User: The target is the bacterial RNA polymerase subunit sigma-24.

Target sequence: MLAGQEDMDSAQEALAGLCQDYWYPLYAYCRRQGLEMHDAQDATQGFFNHLLEAGTLQRARAEQGRFRTFLLGSLRHFLANERRHQNAAKRSGGAVVSFDEMAAEQRFASEPADSATPESLFERGWAFALIERVFRRLEDEYLAAEKHALFSALRPLLTAESARPGHEALAVSLGMSTAAVGTAVFRMRRRYGELMREEIAQTVASPAEVEEEIAHLIRVVARG

Starting binder sequence: DKDKDKDKKKKKKRRKIYKKLILEAVALIFFILDGPKDGKKNKKLIKELKKAIKKYEKKIKKL

Structure prediction before any mutation:
Amino acid sequence: MLAGQEDMDSAQEALAGLCQDYWYPLYAYCRRQGLEMHDAQDATQGFFNHLLEAGTLQRARAEQGRFRTFLLGSLRHFLANERRHQNAAKRSGGAVVSFDEMAAEQRFASEPADSATPESLFERGWAFALIERVFRRLEDEYLAAEKHALFSALRPLLTAESARPGHEALAVSLGMSTAAVGTAVFRMRRRYGELMREEIAQTVASPAEVEEEIAHLIRVVARG
Amino acid sequence: DKDKDKDKKKKKKRRKIYKKLILEAVALIFFILDGPKDGKKNKKLIKELKKAIKKYEKKIKKL
Repeated sequence: MLAGQEDMDSAQEALAGLCQDYWYPLYAYCRRQGLEMHDAQDATQGFFNHLLEAGTLQRARAEQGRFRTFLLGSLRHFLANERRHQNAAKRSGGAVVSFDEMAAEQRFASEPADSATPESLFERGWAFALIERVFRRLEDEYLAAEKHALFSALRPLLTAESARPGHEALAVSLGMSTAAVGTAVFRMRRRYGELMREEIAQTVASPAEVEEEIAHLIRVVARG
Repeated sequence: DKDKDKDKKKKKKRRKIYKKLILEAVALIFFILDGPKDGKKNKKLIKELKKAIKKYEKKIKKL
């Protein structure tokens, strides 16, 4: 996406999807900066409209580091400009990014702030959104291949170390041999890893940075 | 008892976040294990994730 997609319609669709998936970390950051609920909603929508204007993305293509760092820096700059003008433009017409503002505020109000800073909590929200996006893409692929029952049965082997079913139990429930279950688990994990790398690659300036971003994501999750 | 209900709701939501962190940490462990060649860096990262899982499990028990 930031690498300058050749198809402008495809690039806009990809950006809109990213905005849809990452709006909550941005909204929560606005709230933690002191904006009241309504102001944070307006600022988040205004920021996304600002992001999707052509000039902003073109500047983002300048050899920048991580997309998450660009996004947060741009939000901070946007908020500073909004404060100076006092009459920030209201978003009229159709929203570029649709989100449930009441659900966002309910999540924010209930979310623990065990981390020390708004920036670290933004990074946690970013990590959650990225991983959820990968699982959704994986699920969508299995659904399109008419294998959603297999996905649902195998998903616990990706996410729950202590409560996962054994391969023999899965074989019985799926009507498969134990060997076939093992092969299916291997394939699902491999595809999960490929999608994870693909999503991370979209957020870094070059392929060389993917492994460092993976390590960062891991440390964010481990830090809590 | 209004304060007790508020505390109950806070604990339930904290439990949900810690459970989500555990799920994500396990998913990342399997991602590392299925990825490119082993190295000292990958072993350290897996150790960090396992330690975090134990930390989150302890936090859930305290709720």

Expert: All structures and binding outcomes discussed here are predictions from modelled complexes, not measurements.

User: Is weaker binding predicted with K to R at position 10 and F to M at position 31 of the binder?

Expert: No, better binding is predicted, and this design becomes the parent sequence. Both positions are in the first helix, where neither K10 nor R10 holds a steady contact with the target. M31 keeps the contacts F31 makes with the target's G193, M196, R197 and I214, and also reaches I200. A flexible side chain may fit this largely nonpolar patch better than a rigid ring, though the two substitutions are not tested separately.

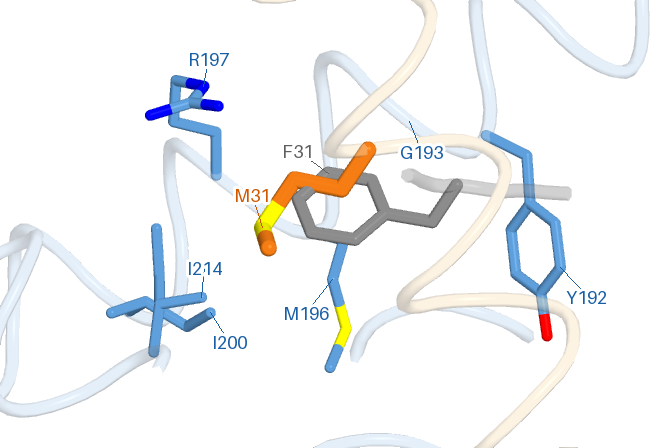
F to M at position 31 near the target's M196, I200 and I214, with the old side chain gray, the new one orange and target residues blue. Only one of the repeated predictions is pictured each time, with dashes for its possible hydrogen bonds; some don't hold up in repeat predictions, and the text doesn't count them.

User: How would you characterise the impact of A to V at position 27 and P to A at position 36 on the bound state?

Expert: It is predicted to be strongly destabilised, so the parent sequence stays. In the parent, A27 nestles against the target's I131 and Y192, while P36, in the loop between the helices, only grazes R197. The variant cannot be placed reliably on the target. Branched valine might crowd the site, or losing proline might loosen the loop.

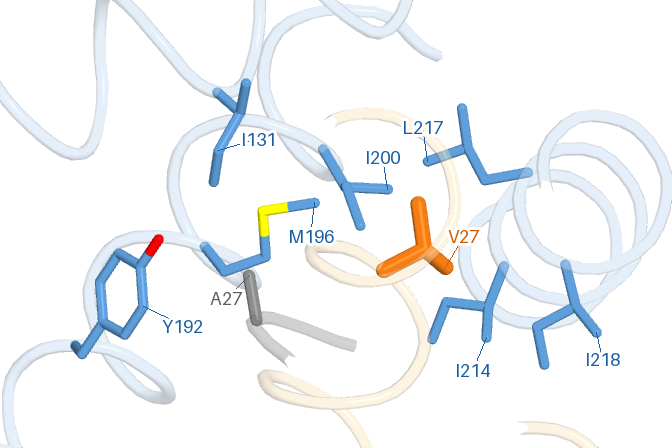
A to V at position 27, overlaid on the parent's pose, near the target's I131 and Y192.

User: How would you describe the impact on binding of L to D at position 23 and A to S at position 27?

Expert: Positive, the predictions say, and both carry forward into the parent sequence. L23 lies against the target's I131 and T159; D23 gives up I131, keeps T159 and hydrogen-bonds to the backbone of A160. S27 trades I131 for F135 and adds a hydrogen bond to its existing neighbour Y192. Both short polar side chains find partners, which plausibly explains the joint gain.

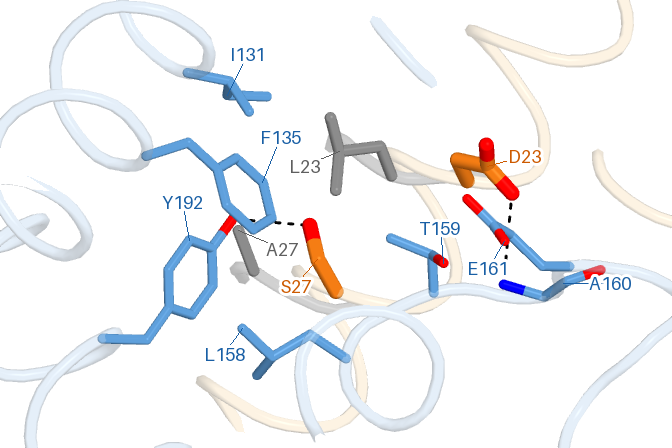
L to D at position 23 and A to S at position 27, with the target's T159, A160 and Y192.

User: What's the effect on binding of R to Y at position 14 and I to V at position 32?

Expert: Negative, as modelled, so neither is kept. R14 rests on the target's P112, whereas Y14 only brushes P112 and A113. The shorter V32 retains little of I32's contact with the target's I218. The binder's K20 also loses its salt bridge to E132, so several loosened contacts may share the blame.

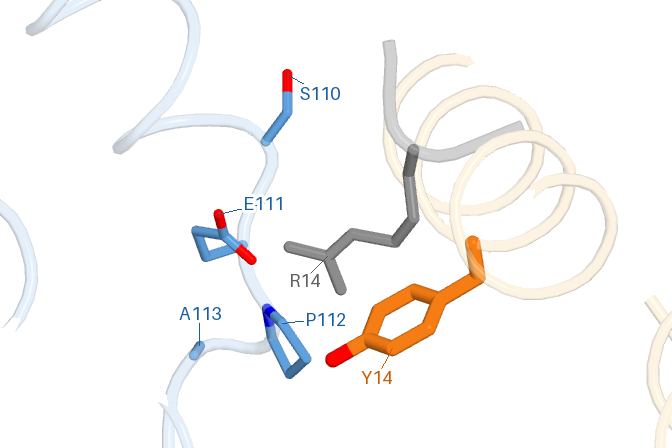
R to Y at position 14, beside the target's P112 and A113.

User: Would one expect K to R at position 20 with V to A at position 26 to bind less well than the parent sequence?

Expert: No, comparable binding is expected, and the parent stays. R20 preserves K20's salt bridge to the target's E132 and its contact with F128. It adds a hydrogen bond to the F128 backbone but comes near the target's positive R107, which may cancel the benefit. A26 touches T159 and A160 just as V26 does.

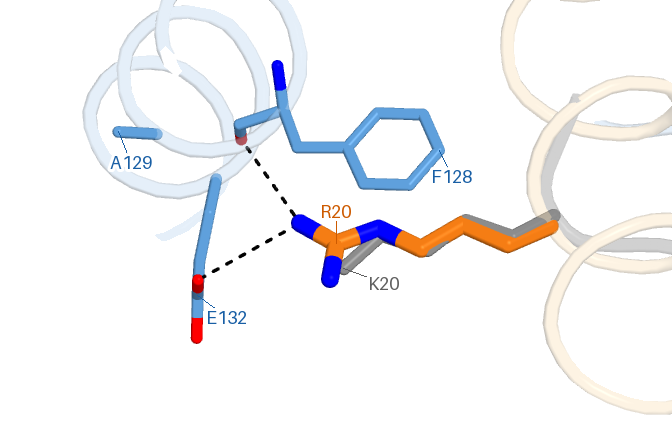
K to R at position 20, with the target's F128 and E132.

User: What happens to the bound state with L to M at position 28 and P to W at position 36?

Expert: It is greatly destabilised in the prediction, and both are dropped. M28 keeps L28's contacts with the target's I218 and V221 and adds I131 and L217. W36 presses against R197 and I214, where proline hardly reaches. These added contacts don't explain the loss, but this is another poor design lacking P36, which may shape the loop.

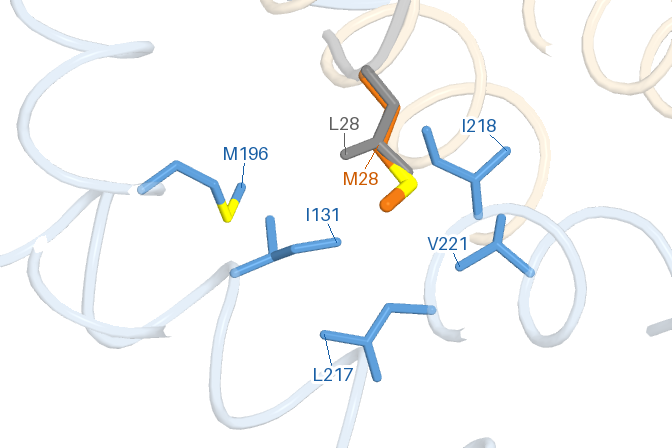
L to M at position 28, among the target's I131, L217, I218 and V221.

User: How would you describe the impact of E to D at position 48 and K to P at position 59?

Expert: Very negative for predicted binding, so the parent sequence stands. Both sit in the binder's second helix, where E48 skims the target's R219 and A222, and K59 forms a salt bridge with D114. No dependable bound arrangement emerges for the variant. Proline removes that positive charge and tends to break helices, making it the likelier cause.

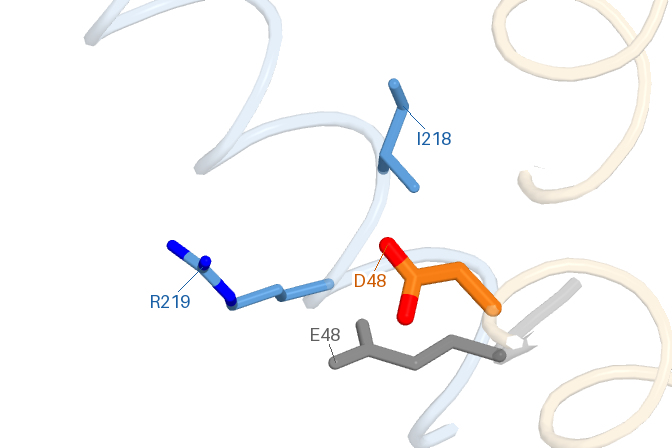
E to D at position 48, overlaid on the parent's pose, near the target's I218 and R219.

User: Briefly, what's the effect of E to A at position 24 and Y to S at position 56?

Expert: Strongly negative for computed binding; neither is retained. E24 lies across the target's F128 and I131, but A24 reaches only F128. Y56 rests on G224 and hydrogen-bonds to the backbone of V221, A222 and G224, whereas S56 makes no lasting contact. Both replacements are probably too short, and the binder's K20 and L21 lose contacts too.

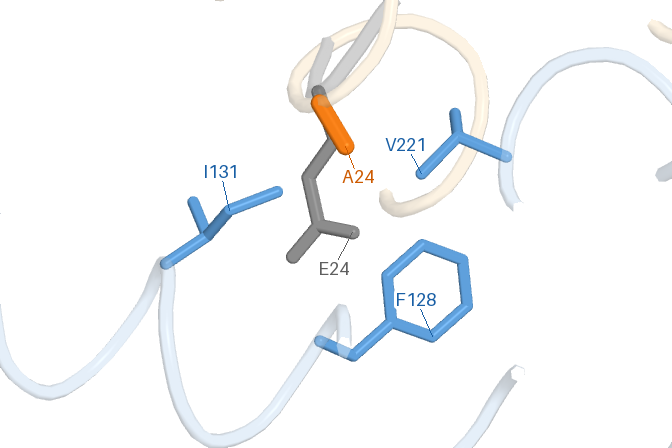
E to A at position 24, with the target's F128, I131 and V221.

User: Are K to N at position 13 and D to W at position 34 predicted to give weaker binding than the parent's?

Expert: Yes, weaker binding is predicted, and both are discarded. N13 meets the target's S110 as K13 does. W34 lies against F186, R189 and R190, which D34 scarcely touches, while the binder's Y18 loses P112. The contacts give no clear cause, though tryptophan may be too bulky here.

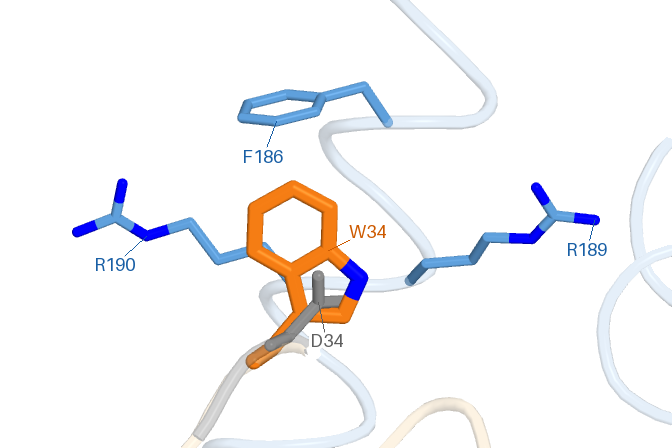
D to W at position 34, with the target's F186, R189 and R190.

User: How is the bound state affected by K to L at position 13 and P to V at position 36?

Expert: It is predicted to be much less stable, so the parent sequence remains. L13 still touches the target's S110, and V36, like proline, is only just in reach of R197. The binder's L21 loses R124, which seems too little to explain the drop. All three designs replacing P36 fare badly, suggesting a structural role, although each carries a second substitution.

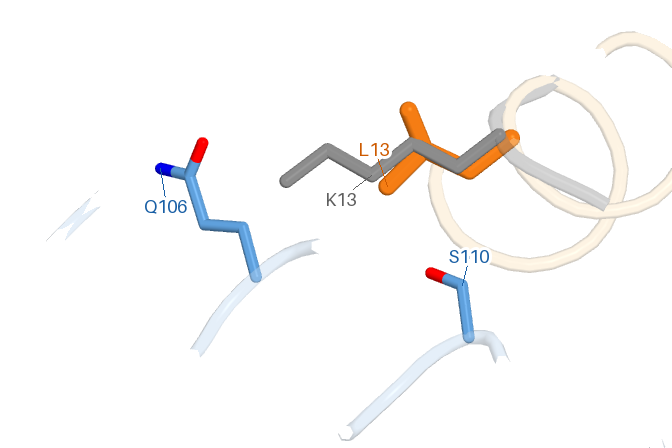
K to L at position 13, beside the target's Q106 and S110.

User: How would you describe the impact on binding of R to Q at position 14 and D to S at position 34?

Expert: Negligible, most likely, going by the model, and the parent is unchanged. Q14 makes only glancing contact with the target's S110 and P112, less than R14 makes with P112. S34, like D34, stays at the fringe of R189 and R190. Neither charge appears essential.

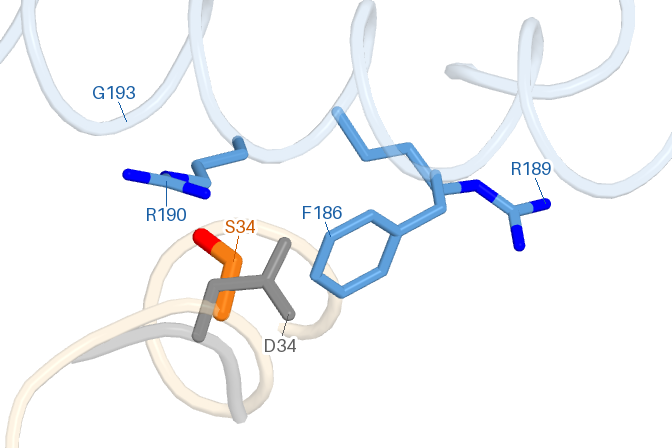
D to S at position 34, near the target's R189, R190 and G193.

User: What's the effect on binding of K to I at position 13 and D to A at position 34?

Expert: Positive, as predicted, and this becomes the parent sequence. I13 keeps K13's contact with the target's S110 and adds Q106. A34 settles against F186, R189 and R190 more closely than D34 does. The binder's R14 also gains a hydrogen bond to the S110 backbone, and F30 reaches L157. Closer seating at both ends of the first helix may be responsible, but neither substitution can be credited alone.

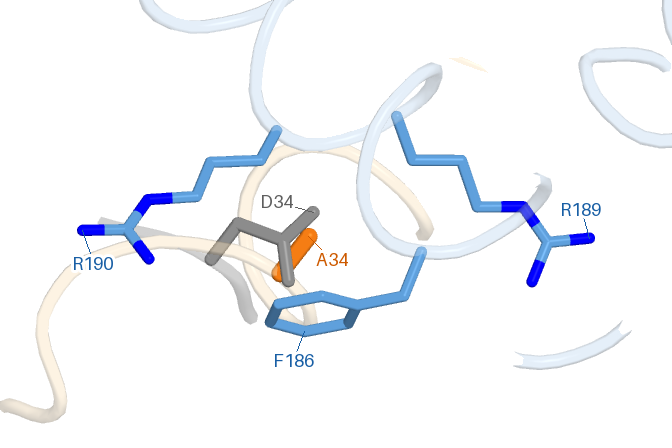
D to A at position 34, with the target's F186, R189 and R190.

User: Would one expect K to N at position 9 with V to T at position 26 to bind less well than this parent?

Expert: No, similar binding is expected, and neither is adopted. K9 and N9 both only brush the target's Q106. Threonine resembles valine in shape and keeps its contacts with T159 and A160, so the added hydroxyl seems to matter little.

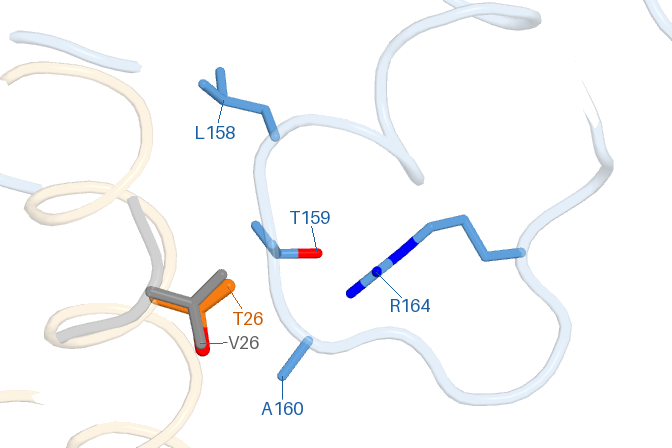
V to T at position 26, beside the target's T159 and A160.

User: How would you characterise the bound state with R to D at position 14 and A to L at position 34?

Expert: Destabilised in the model, so the parent sequence stays. D14 loses R14's hydrogen bond to the target's S110 and its contact with P112, and the binder's nearby I13 and I17 lose contacts as well. A short acid may suit this stretch poorly, given the target's acidic E111 and D114. L34 touches the same F186, R189 and R190 as A34, so its bulk brings no new partner.

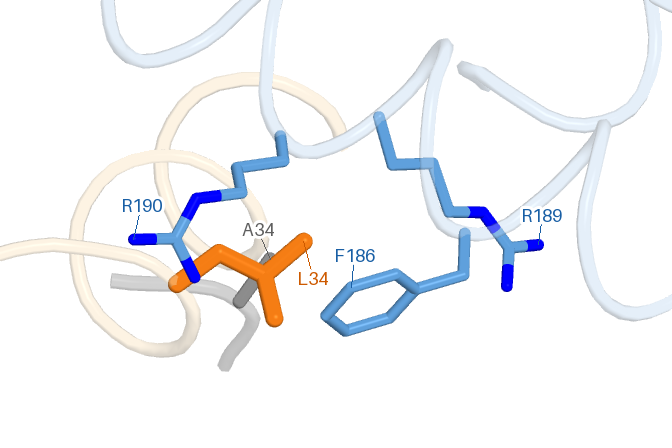
A to L at position 34, with the target's F186, R189 and R190.

User: How would you describe the impact on binding of Y to F at position 18 and A to S at position 25?

Expert: Most likely negligible, by prediction, and the parent is retained. F18 rests on the target's P112 as Y18 does, suggesting the hydroxyl is dispensable. A25 and S25 both have only slight contact with V221.

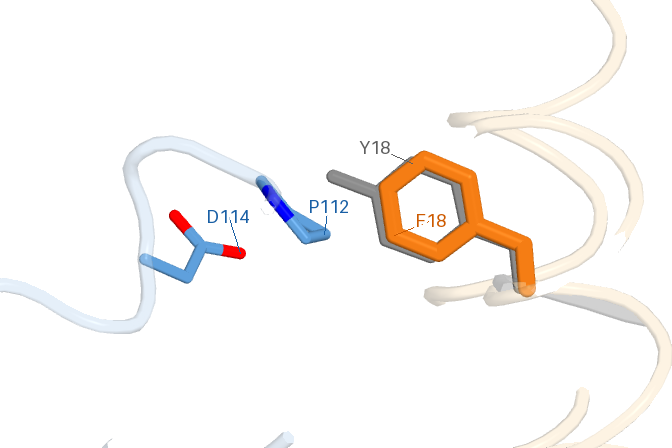
Y to F at position 18, near the target's P112 and D114.

User: Which design is best overall, and what does this target want from a binder?

Expert: The best carries R10, I13, D23, S27, M31 and A34, and is predicted to bind far better than the starting design.

Final binder sequence: DKDKDKDKKRKKIRRKIYKKLIDEAVSLIFMILAGPKDGKKNKKLIKELKKAIKKYEKKIKKL

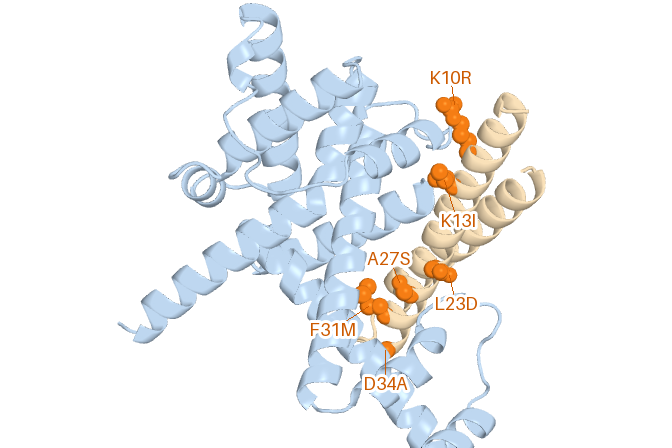
The final complex, with the target pale blue, the binder pale orange and side chains that differ from the start as orange spheres.

Since substitutions come in pairs, individual preferences are inferences. Along the first helix, the predictions favor nonpolar side chains: I13 by the target's Q106 and S110, I17 and L21 by F128, L28 by I218 and V221, F30 by L157 and L158, and M31 by M196. They favor short hydrogen-bonding residues at 23 and 27, facing A160 and Y192, and a small residue at 34. They also favor keeping R14 by S110, E24 against I131, and a positive charge at 20 for E132.

On the second helix, the favored design keeps L45 and L49 against the target's I218, K55 and Y56 bonded to its C-terminal backbone, and K59 paired with D114. Positions 9, 18, 25 and 26 tolerate the modest changes tried. The predictions argue against replacing P36, putting proline in the second helix, shortening 24 and 56 together, or placing tyrosine or aspartate at 14, valine at 27 or bulky residues at 34.